Biochemist: A histidine sits on a helix in the middle of this site on the bacterial cell division protein BolA. How does our antibody Fv meet it?

Target: MTADNIRQKLEEAFKPELIEIIDHSAAHAGHAGNKGGGHFHVTLVSTQFEGKSLVQRHQLVYQALGDMMKDEIHALGINALTPSENS

Starting antibody: VH: QVQLQQSGPRLVRPSQTLSLTCAISGDSINTKDYLWSWIRQSPSRGLEWLGRTTFFKSWENDYAVSVKSRITVNPDTSRNQFTLQLNSVTPEDTALYYCARHTFVNGYLHSDFAYWGQGTLVTVSS VL: QSALTQPASVSGSPGQSITISCTGTSSDVIGMISISWYQQHPDKAPKVLLYEVDERPSGVSSRFSGSKSGNTASLTISGLQAEDQADYHCSSLIHTFTVVFGGGTKLTVL

This is the structural model for those sequences.
Amino acid sequence: MTADNIRQKLEEAFKPELIEIIDHSAAHAGHAGNKGGGHFHVTLVSTQFEGKSLVQRHQLVYQALGDMMKDEIHALGINALTPSENS
Amino acid sequence: QVQLQQSGPRLVRPSQTLSLTCAISGDSINTKDYLWSWIRQSPSRGLEWLGRTTFFKSWENDYAVSVKSRITVNPDTSRNQFTLQLNSVTPEDTALYYCARHTFVNGYLHSDFAYWGQGTLVTVSS
Amino acid sequence: QSALTQPASVSGSPGQSITISCTGTSSDVIGMISISWYQQHPDKAPKVLLYEVDERPSGVSSRFSGSKSGNTASLTISGLQAEDQADYHCSSLIHTFTVVFGGGTKLTVL
């Protein structure tokens, strides 16, 4: 559900050579019950990250996800690589 | 066990540079996934994050907009420490200054300042 | 003016539950991501209670819990105890991925 929406937005924004999404929300479900909002990790390989600092890469991803960051996503881990960094 | 030990002068005159040092034990400053920050606290402004340094392919610095024109944070790997320099201080820079560590594990940018220095009260006065 | 608004003070009696809010008031606070909460006793450095909205570090009592809805994050303290009397601060990343703190909330235990 949320992971599918994340994938759709990131594929549209970055047209990545590789995209992997891991939903970590299940690992956190036992602490507070199912309150909504999840913990996700994404790995992206895209030329859109060339010349970008660590912070700039995060900003680009957050901008692409937009309003999802308000409610659907509590924590987002981002491994944003260029093709040359993915070896 | 990680510890942060602060040092530096407690009194600075207006227009001068405030300089503080944070020495790190229990970890190396260039350990992957750590960010090293300076934070200050005053009655009028509360807690105020000033800036950080981190190593990602090279040393990267980020600063709060309010101090960006006056601040420098410098890592020193040989002494395992990092410094704060705040130029052209005024009495409004009087505050309790902390260094702190937060993490960037598996791509998460965290604001979890789990380790703090002991604090240094710096007074800016004639 | 902080981009995160907290009530200046809250109070409660031992055994009650209380909630402290932290509201993003600026477009610069994107989704209130990486929300953290800190407890600070007099003359002490802040101690992290929660990070990533609802994650509790090892050693922090399960009486502390967190939630978020829209632009408001909440810290809930259940089973209030005298030692919970302290200042509480929230923090968040802003869109430039720098850190902002809320103004702080003084909790009094009556």
């Amino acid at each position: 559900m949320t992971a599918d929406n994340i994938r759709q937005k990131l594929e549209e924004a970055f047209k990545p050579e590789l995209i992997e999404i891991i939903d970590h929300s299940a690992a956190h479900a036992g602490h507070a019950g199912n309150k909504g909002g999840g913990h996700f990790h994404v790995t992206l390989v895209s030329t859109q990250f060339e010349g970008k600092s660590l912070v700039q890469r995060h900003q680009l991803v957050y901008q692409a996800l937009g309003d999802m960051m308000k409610d659907e996503i509590h924590a987002l881990g981002i491994n944003a690589l260029t093709p040359s960094e993915n070896s | 066990q990680v510890q942060l030990q602060q040092s530096g002068p407690r009194l600075v005159r207006p227009s001068q540079t405030l300089s503080l040092t944070c020495a790190i034990s229990g970890d190396s400053i260039n350990t992957k996934d750590y960010l090293w920050s300076w934070i200050r606290q005053s009655p009028s402004r509360g807690l105020e994050w000033l800036g950080r340094t981190t190593f990602f392919k090279s040393w990267e610095n980020d600063y709060a907009v309010s101090v960006k024109s006056r601040i420098t944070v410098n890592p020193d790997t040989s002494r395992n420490q990092f410094t704060l320099q705040l130029n052209s201080v005024t009495p409004e820079d009087t505050a309790l200054y902390y260094c702190a560590r937060h993490t960037f594990v598996n791509g998460y940018l965290h604001s979890d300042f789990a380790y703090w220095g002991q604090g240094t009260l710096v007074t800016v006065s004639s | 003016q902080s981009a995160l608004t907290q009530p200046a003070s809250v109070s409660g009696s031992p055994g009650q539950s209380i909630t402290i809010s932290c509201t993003g008031t600026s477009s610069d606070v994107i989704g209130m991501i990486s929300i953290s909460w800190y407890q600070q006793h007099p003359d002490k450095a802040p101690k992290v209670l929660l990070y990533e909205v609802d994650e509790r570090p090892s050693g922090v009592s399960s009486r502390f819990s967190g939630s978020k809805s829209g632009n408001t994050a909440s810290l809930t303290i259940s089973g209030l105890q005298a030692e919970d009397q302290a200042d509480y601060h929230c923090s968040s990343l802003i869109h430039t991925f720098t850190v902002v703190f809320g103004g702080g909330t003084k909790l009094t235990v009556l």

Structural biologist: That histidine, H58, touches both heavy F104 and light F97. I mark antibody residues as heavy or light and leave the target's unmarked, numbering sequentially along each chain. Every structure and outcome here is a computed prediction, with no experimental check.

Biochemist: Each round builds on the best design so far. After heavy F104I, how well does the antibody bind?

Structural biologist: About as well as before, by prediction. In CDR-H3, phenylalanine lies against L54 and H58, whereas isoleucine reaches only L54. Losing the histidine contact seems to cost little, and the starting design stays.

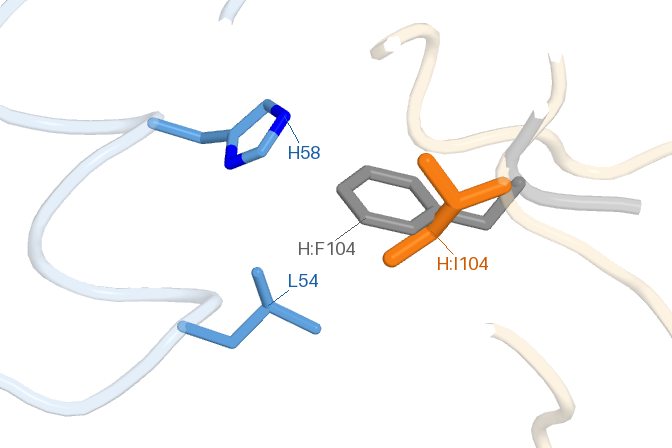
Heavy F104I, with the old side chain gray, the new one orange, and target L54 and H58 blue. These views use one predicted model apiece and draw its polar contacts as dashes; the text goes by what most predictions agree on, which may be fewer bonds.

Biochemist: If it acquires heavy F56W+F104Y, which way does binding move?

Structural biologist: Upward, in the prediction, so both mutations carry forward. The CDR-H2 tryptophan keeps S53 and L54 and extends to R57. The tyrosine keeps L54 and H58 and adds a hydrogen bond to the I78 backbone. Heavy D62, in the framework, also meets V55. This round cannot divide the credit.

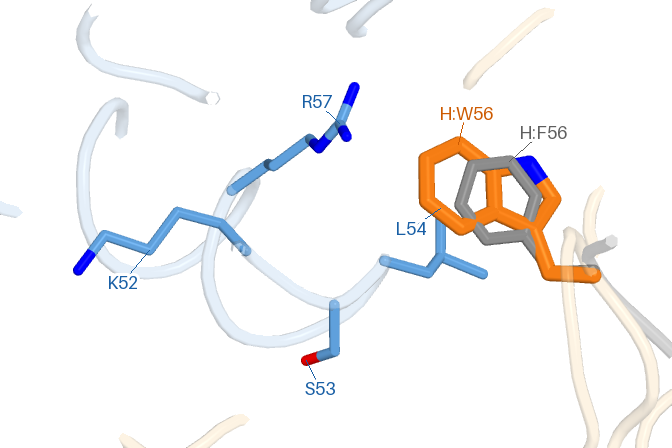
Heavy F56W beside target K52, S53, L54 and R57.

Biochemist: Is binding better after light G31R, or not?

Structural biologist: It is predicted to be about unchanged, so glycine stays. This CDR-L1 position only grazes M69 and K70, even with a long, charged side chain. Elsewhere, light E55 loses its hydrogen bond to H28 without evident cost.

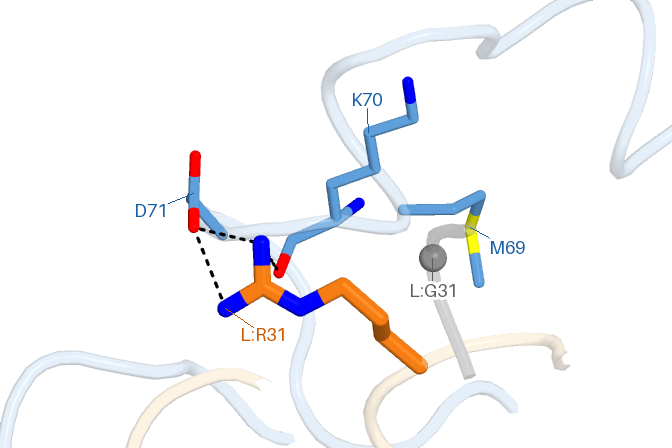
Light G31R near target M69, K70 and D71.

Biochemist: Does heavy Y108N weaken the interaction?

Structural biologist: Yes, the modelled interaction weakens, and the mutation is dropped. The CDR-H3 tyrosine covers A75, L76 and G77 and hydrogen-bonds to the F40 backbone. Asparagine retains only G77, and is probably too small and polar to cover this strand. New light-chain contacts do not make up for it.

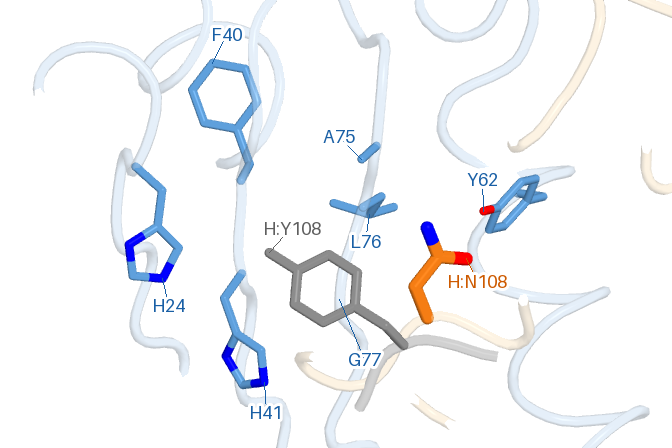
Heavy Y108N with target residues including F40, A75, L76 and G77.

Biochemist: After heavy E60D + light F97H, does it bind more or less avidly?

Structural biologist: Less avidly, the prediction says, so neither is kept. In CDR-H2, glutamate touches S53 and hydrogen-bonds to the L54 backbone, while the shorter aspartate bonds to S53 instead. In CDR-L3, phenylalanine spans V55, H58, Q59 and Y62, but histidine holds only Q59. Either change could be responsible.

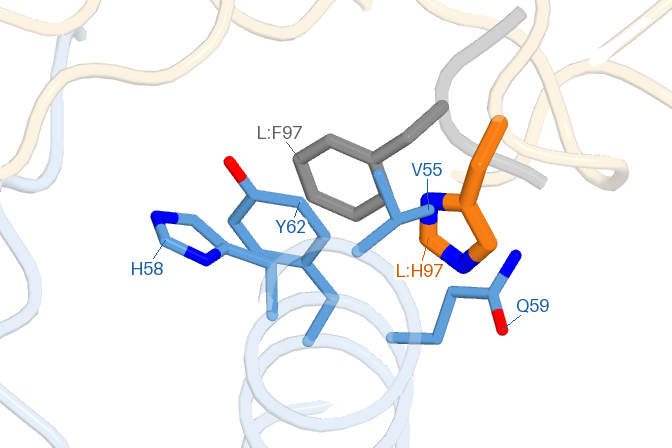
Light F97H beside target V55, H58, Q59 and Y62.

Biochemist: How does heavy E60L change affinity?

Structural biologist: It lowers predicted affinity sharply, so glutamate stays. Leucine still rests against S53, but its side chain cannot hydrogen-bond to the L54 backbone. I infer that this spot needs a polar partner.

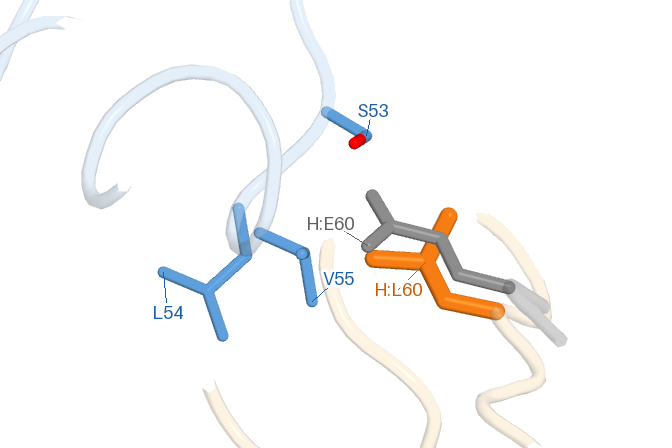
Heavy E60L beside target S53, L54 and V55.

Biochemist: How well does the antibody bind with heavy W56V?

Structural biologist: Far less well, by prediction, and tryptophan is retained. Its broad ring lies across S53, L54 and R57, whereas valine reaches only L54. The lost coverage is the likely cause, despite added contacts from the light chain.

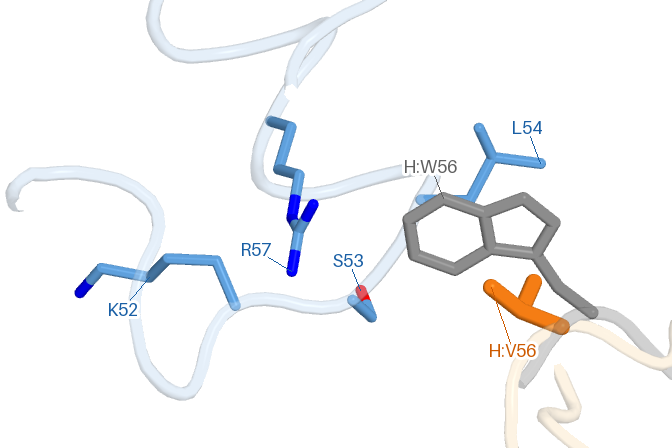
Heavy W56V with target K52, S53, L54 and R57.

Biochemist: Suppose the best design so far acquires light I30T. Where does binding go?

Structural biologist: Probably nowhere; computed binding stays flat, and isoleucine remains. Both side chains contact K70 from CDR-L1, so that contact apparently tolerates a smaller, more polar residue.

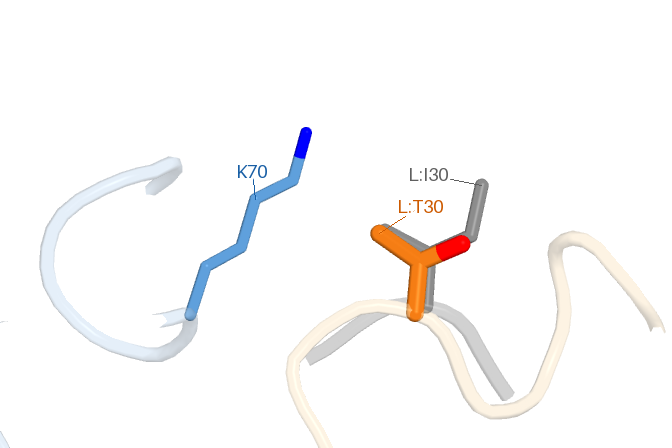
Light I30T next to target K70.

Biochemist: Is binding better after heavy L109I?

Structural biologist: Better, yes, as modelled, and the mutation carries forward. Leucine in CDR-H3 merely brushes V55 and H58, while isoleucine settles against L54 and H58. They are the same size, so branching nearer the backbone probably fits this helix better. Light E55 also switches its hydrogen bond from H28 to H31.

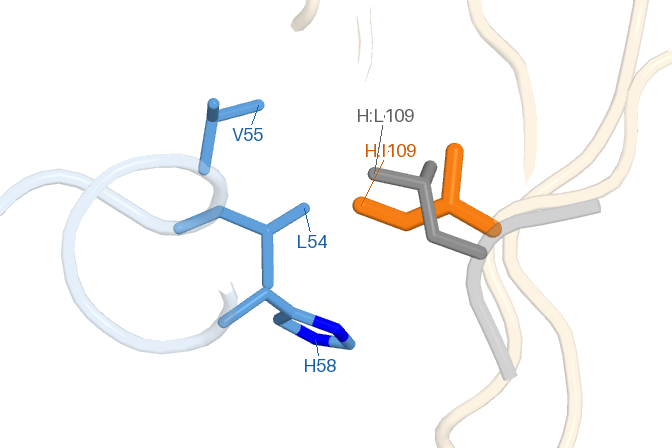
Heavy L109I beside target L54, V55 and H58.

Biochemist: Does heavy Y104L weaken the interaction?

Structural biologist: Yes, it is predicted to weaken greatly, so tyrosine stays. Leucine keeps L54 but gives up H58 and the bond to the I78 backbone, and contacts elsewhere with V55, Q59 and H31 go too. Since exchanging phenylalanine for isoleucine costs little, I suspect the hydroxyl matters more than the ring alone, though that comparison uses a different background.

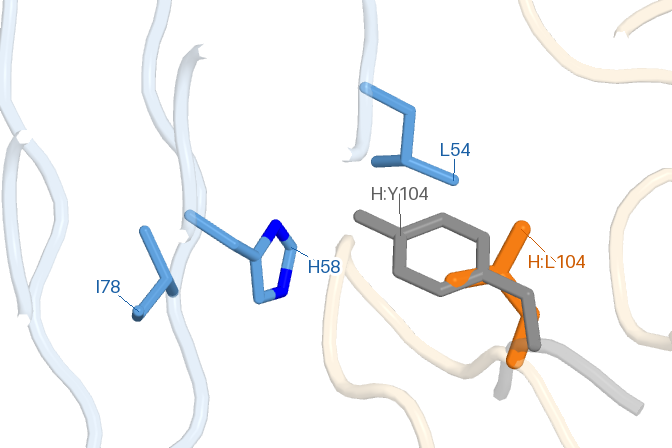
Heavy Y104L with target L54, H58 and I78.

Biochemist: With light D54T, does it bind more or less avidly?

Structural biologist: Apparently neither; predicted binding is similar, and the mutation is not adopted. The CDR-L2 aspartate hydrogen-bonds to the A32 backbone, while threonine finds no lasting contact. Light E55 also lets go of H31, suggesting that these bonds to the target loop contribute little.

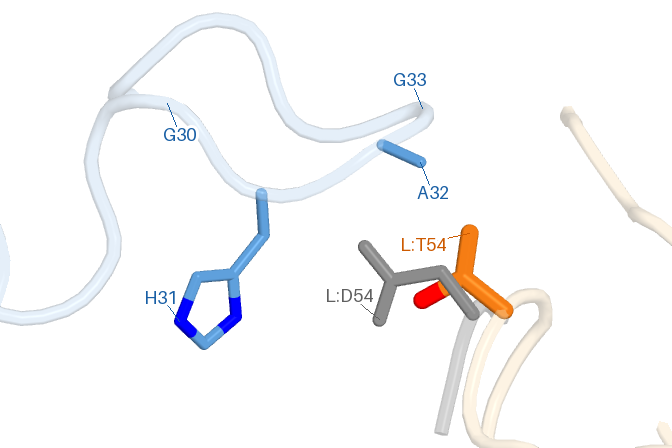
Light D54T near target G30, H31, A32 and G33.

Biochemist: How does light D54Q change affinity?

Structural biologist: It leaves expected affinity about the same, so aspartate stays. The longer glutamine trades the A32 bond for contact and a hydrogen bond with H31, while light E55 loses its own bond there. That looks like an even exchange.

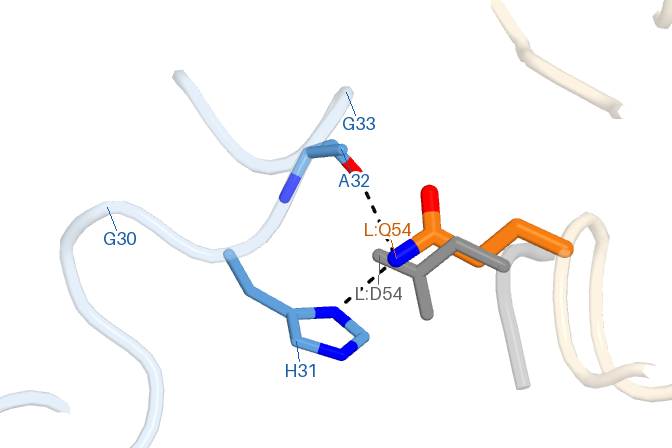
Light D54Q near target G30, H31, A32 and G33.

Biochemist: After heavy N106D+I109E, how well does it bind?

Structural biologist: Much less well, in the prediction, and both are discarded. In CDR-H3, aspartate keeps asparagine's hydrogen bond to H41, made through the antibody backbone. Glutamate loses isoleucine's hold on L54 and H58 and finds no stable partner. Placing a charge at a nonpolar contact is a plausible cause, but neither mutation is tested alone.

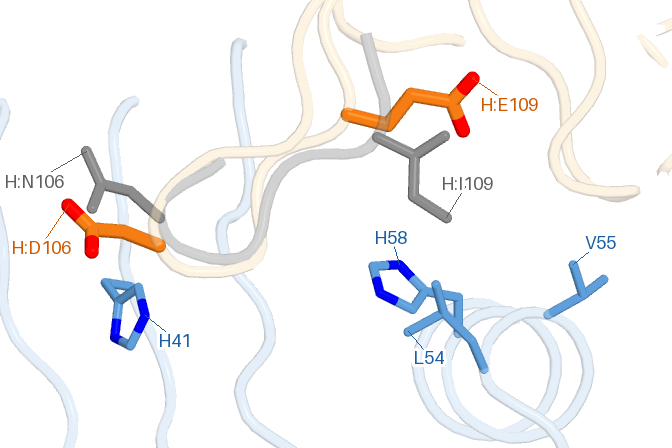
Heavy N106D+I109E with target H41, L54, V55 and H58.

Biochemist: If the best design so far acquires heavy Y108I, which way does binding move?

Structural biologist: Upward, by prediction, so it carries forward. Tyrosine here lies along A75, L76 and G77, while isoleucine contacts only L76 and G77. The backbone bonds from heavy N106 to H41 and light T96 to Q59 also disappear. The contacts don't explain the gain, although a compact hydrophobic side chain may suit this strand.

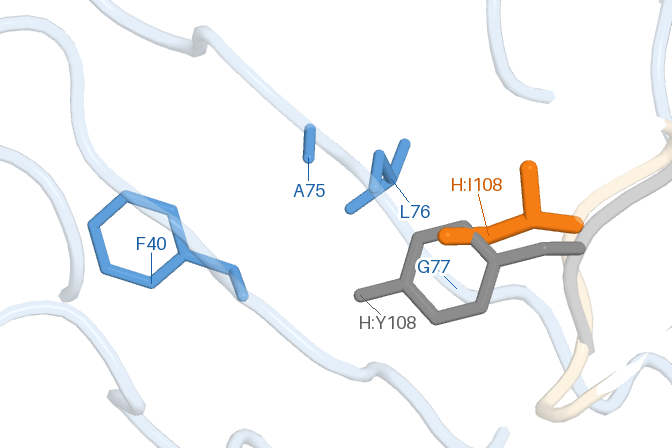
Heavy Y108I beside target F40, A75, L76 and G77.

Biochemist: Is binding better after light H95T+F97M, or not?

Structural biologist: No, it is predicted to be worse, and neither is kept. Threonine, like histidine, only skims Q59 from CDR-L3. Methionine meets V55, H58, Q59 and Y62 just as phenylalanine does, so the contacts offer no explanation. A rigid ring may fit better than a flexible chain, but the pairing leaves that open.

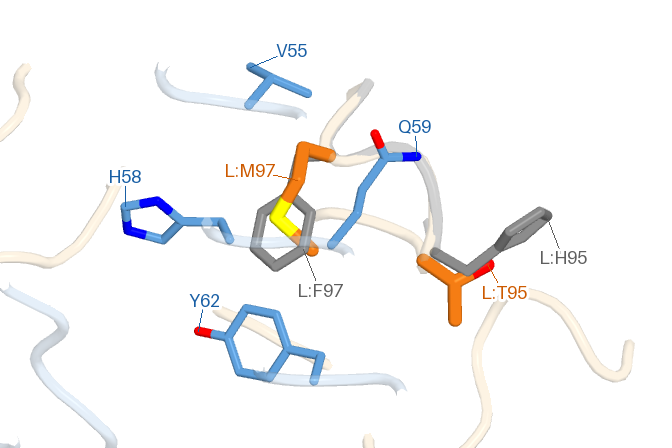
Light H95T+F97M with target V55, H58, Q59 and Y62.

Biochemist: Does heavy E60Q + light T96H weaken the interaction?

Structural biologist: Yes, the computed interaction weakens, so both are dropped. Glutamine preserves the S53 contact and the bond to the L54 backbone. In CDR-L3, threonine grazes V55 and Q59, while histidine bonds to Q59 through its own backbone. Nothing there explains the decline; the lost charge or the added bulk could matter.

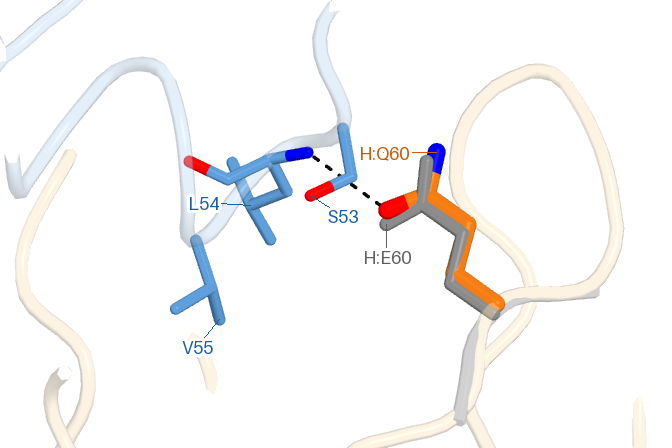
Heavy E60Q beside target S53, L54 and V55.

Biochemist: After heavy I108H, does it bind more or less avidly?

Structural biologist: Less avidly, as modelled, so isoleucine stays. Histidine keeps L76 and G77, hydrogen-bonds to their backbones and adds A75, while light E55 loses its bond to H31. Burying a polar ring may cost more in lost hydration than the new bonds repay.

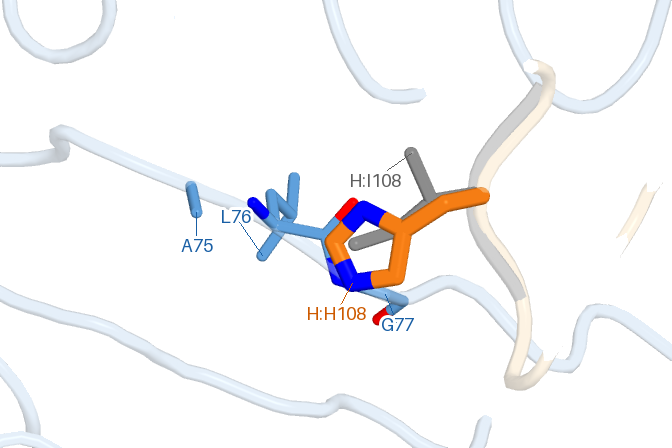
Heavy I108H beside target A75, L76 and G77.

Biochemist: Which design ranks best overall?

Structural biologist: The one carrying heavy F56W+F104Y+Y108I+L109I. It is predicted to bind far better than the start, and its interface is modelled with confidence.

Final antibody: VH: QVQLQQSGPRLVRPSQTLSLTCAISGDSINTKDYLWSWIRQSPSRGLEWLGRTTFWKSWENDYAVSVKSRITVNPDTSRNQFTLQLNSVTPEDTALYYCARHTYVNGIIHSDFAYWGQGTLVTVSS VL: QSALTQPASVSGSPGQSITISCTGTSSDVIGMISISWYQQHPDKAPKVLLYEVDERPSGVSSRFSGSKSGNTASLTISGLQAEDQADYHCSSLIHTFTVVFGGGTKLTVL

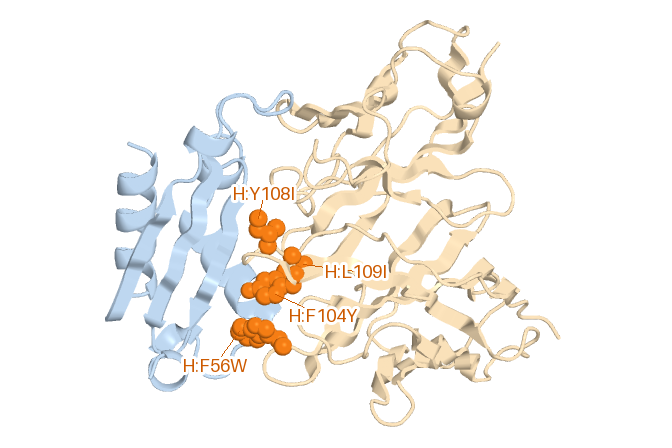
The whole final complex, with the target pale blue, the antibody pale orange, and side chains that differ from the start as orange spheres.

Biochemist: So what does this target want from a binder?

Structural biologist: The predictions favor covering the helix around L54 and H58 and the strand from L76 to I78. That means a broad aromatic at heavy 56, a tyrosine at heavy 104 reaching the I78 backbone, and hydrophobic, beta-branched isoleucines at heavy 108 and 109, beside the backbone bond from heavy G107 to I78. They also favor glutamate at heavy 60 for the L54 backbone and phenylalanine at light 97 along the helix, though the latter rests on paired mutations.

They argue against small or aliphatic replacements for heavy W56 and Y104, leucine at heavy 60, asparagine or histidine at heavy 108 and, less certainly, a negative charge at heavy 109. The changes tried at light 30, 31 and 54 make little predicted difference, and extra hydrogen bonds alone do not ensure a better design.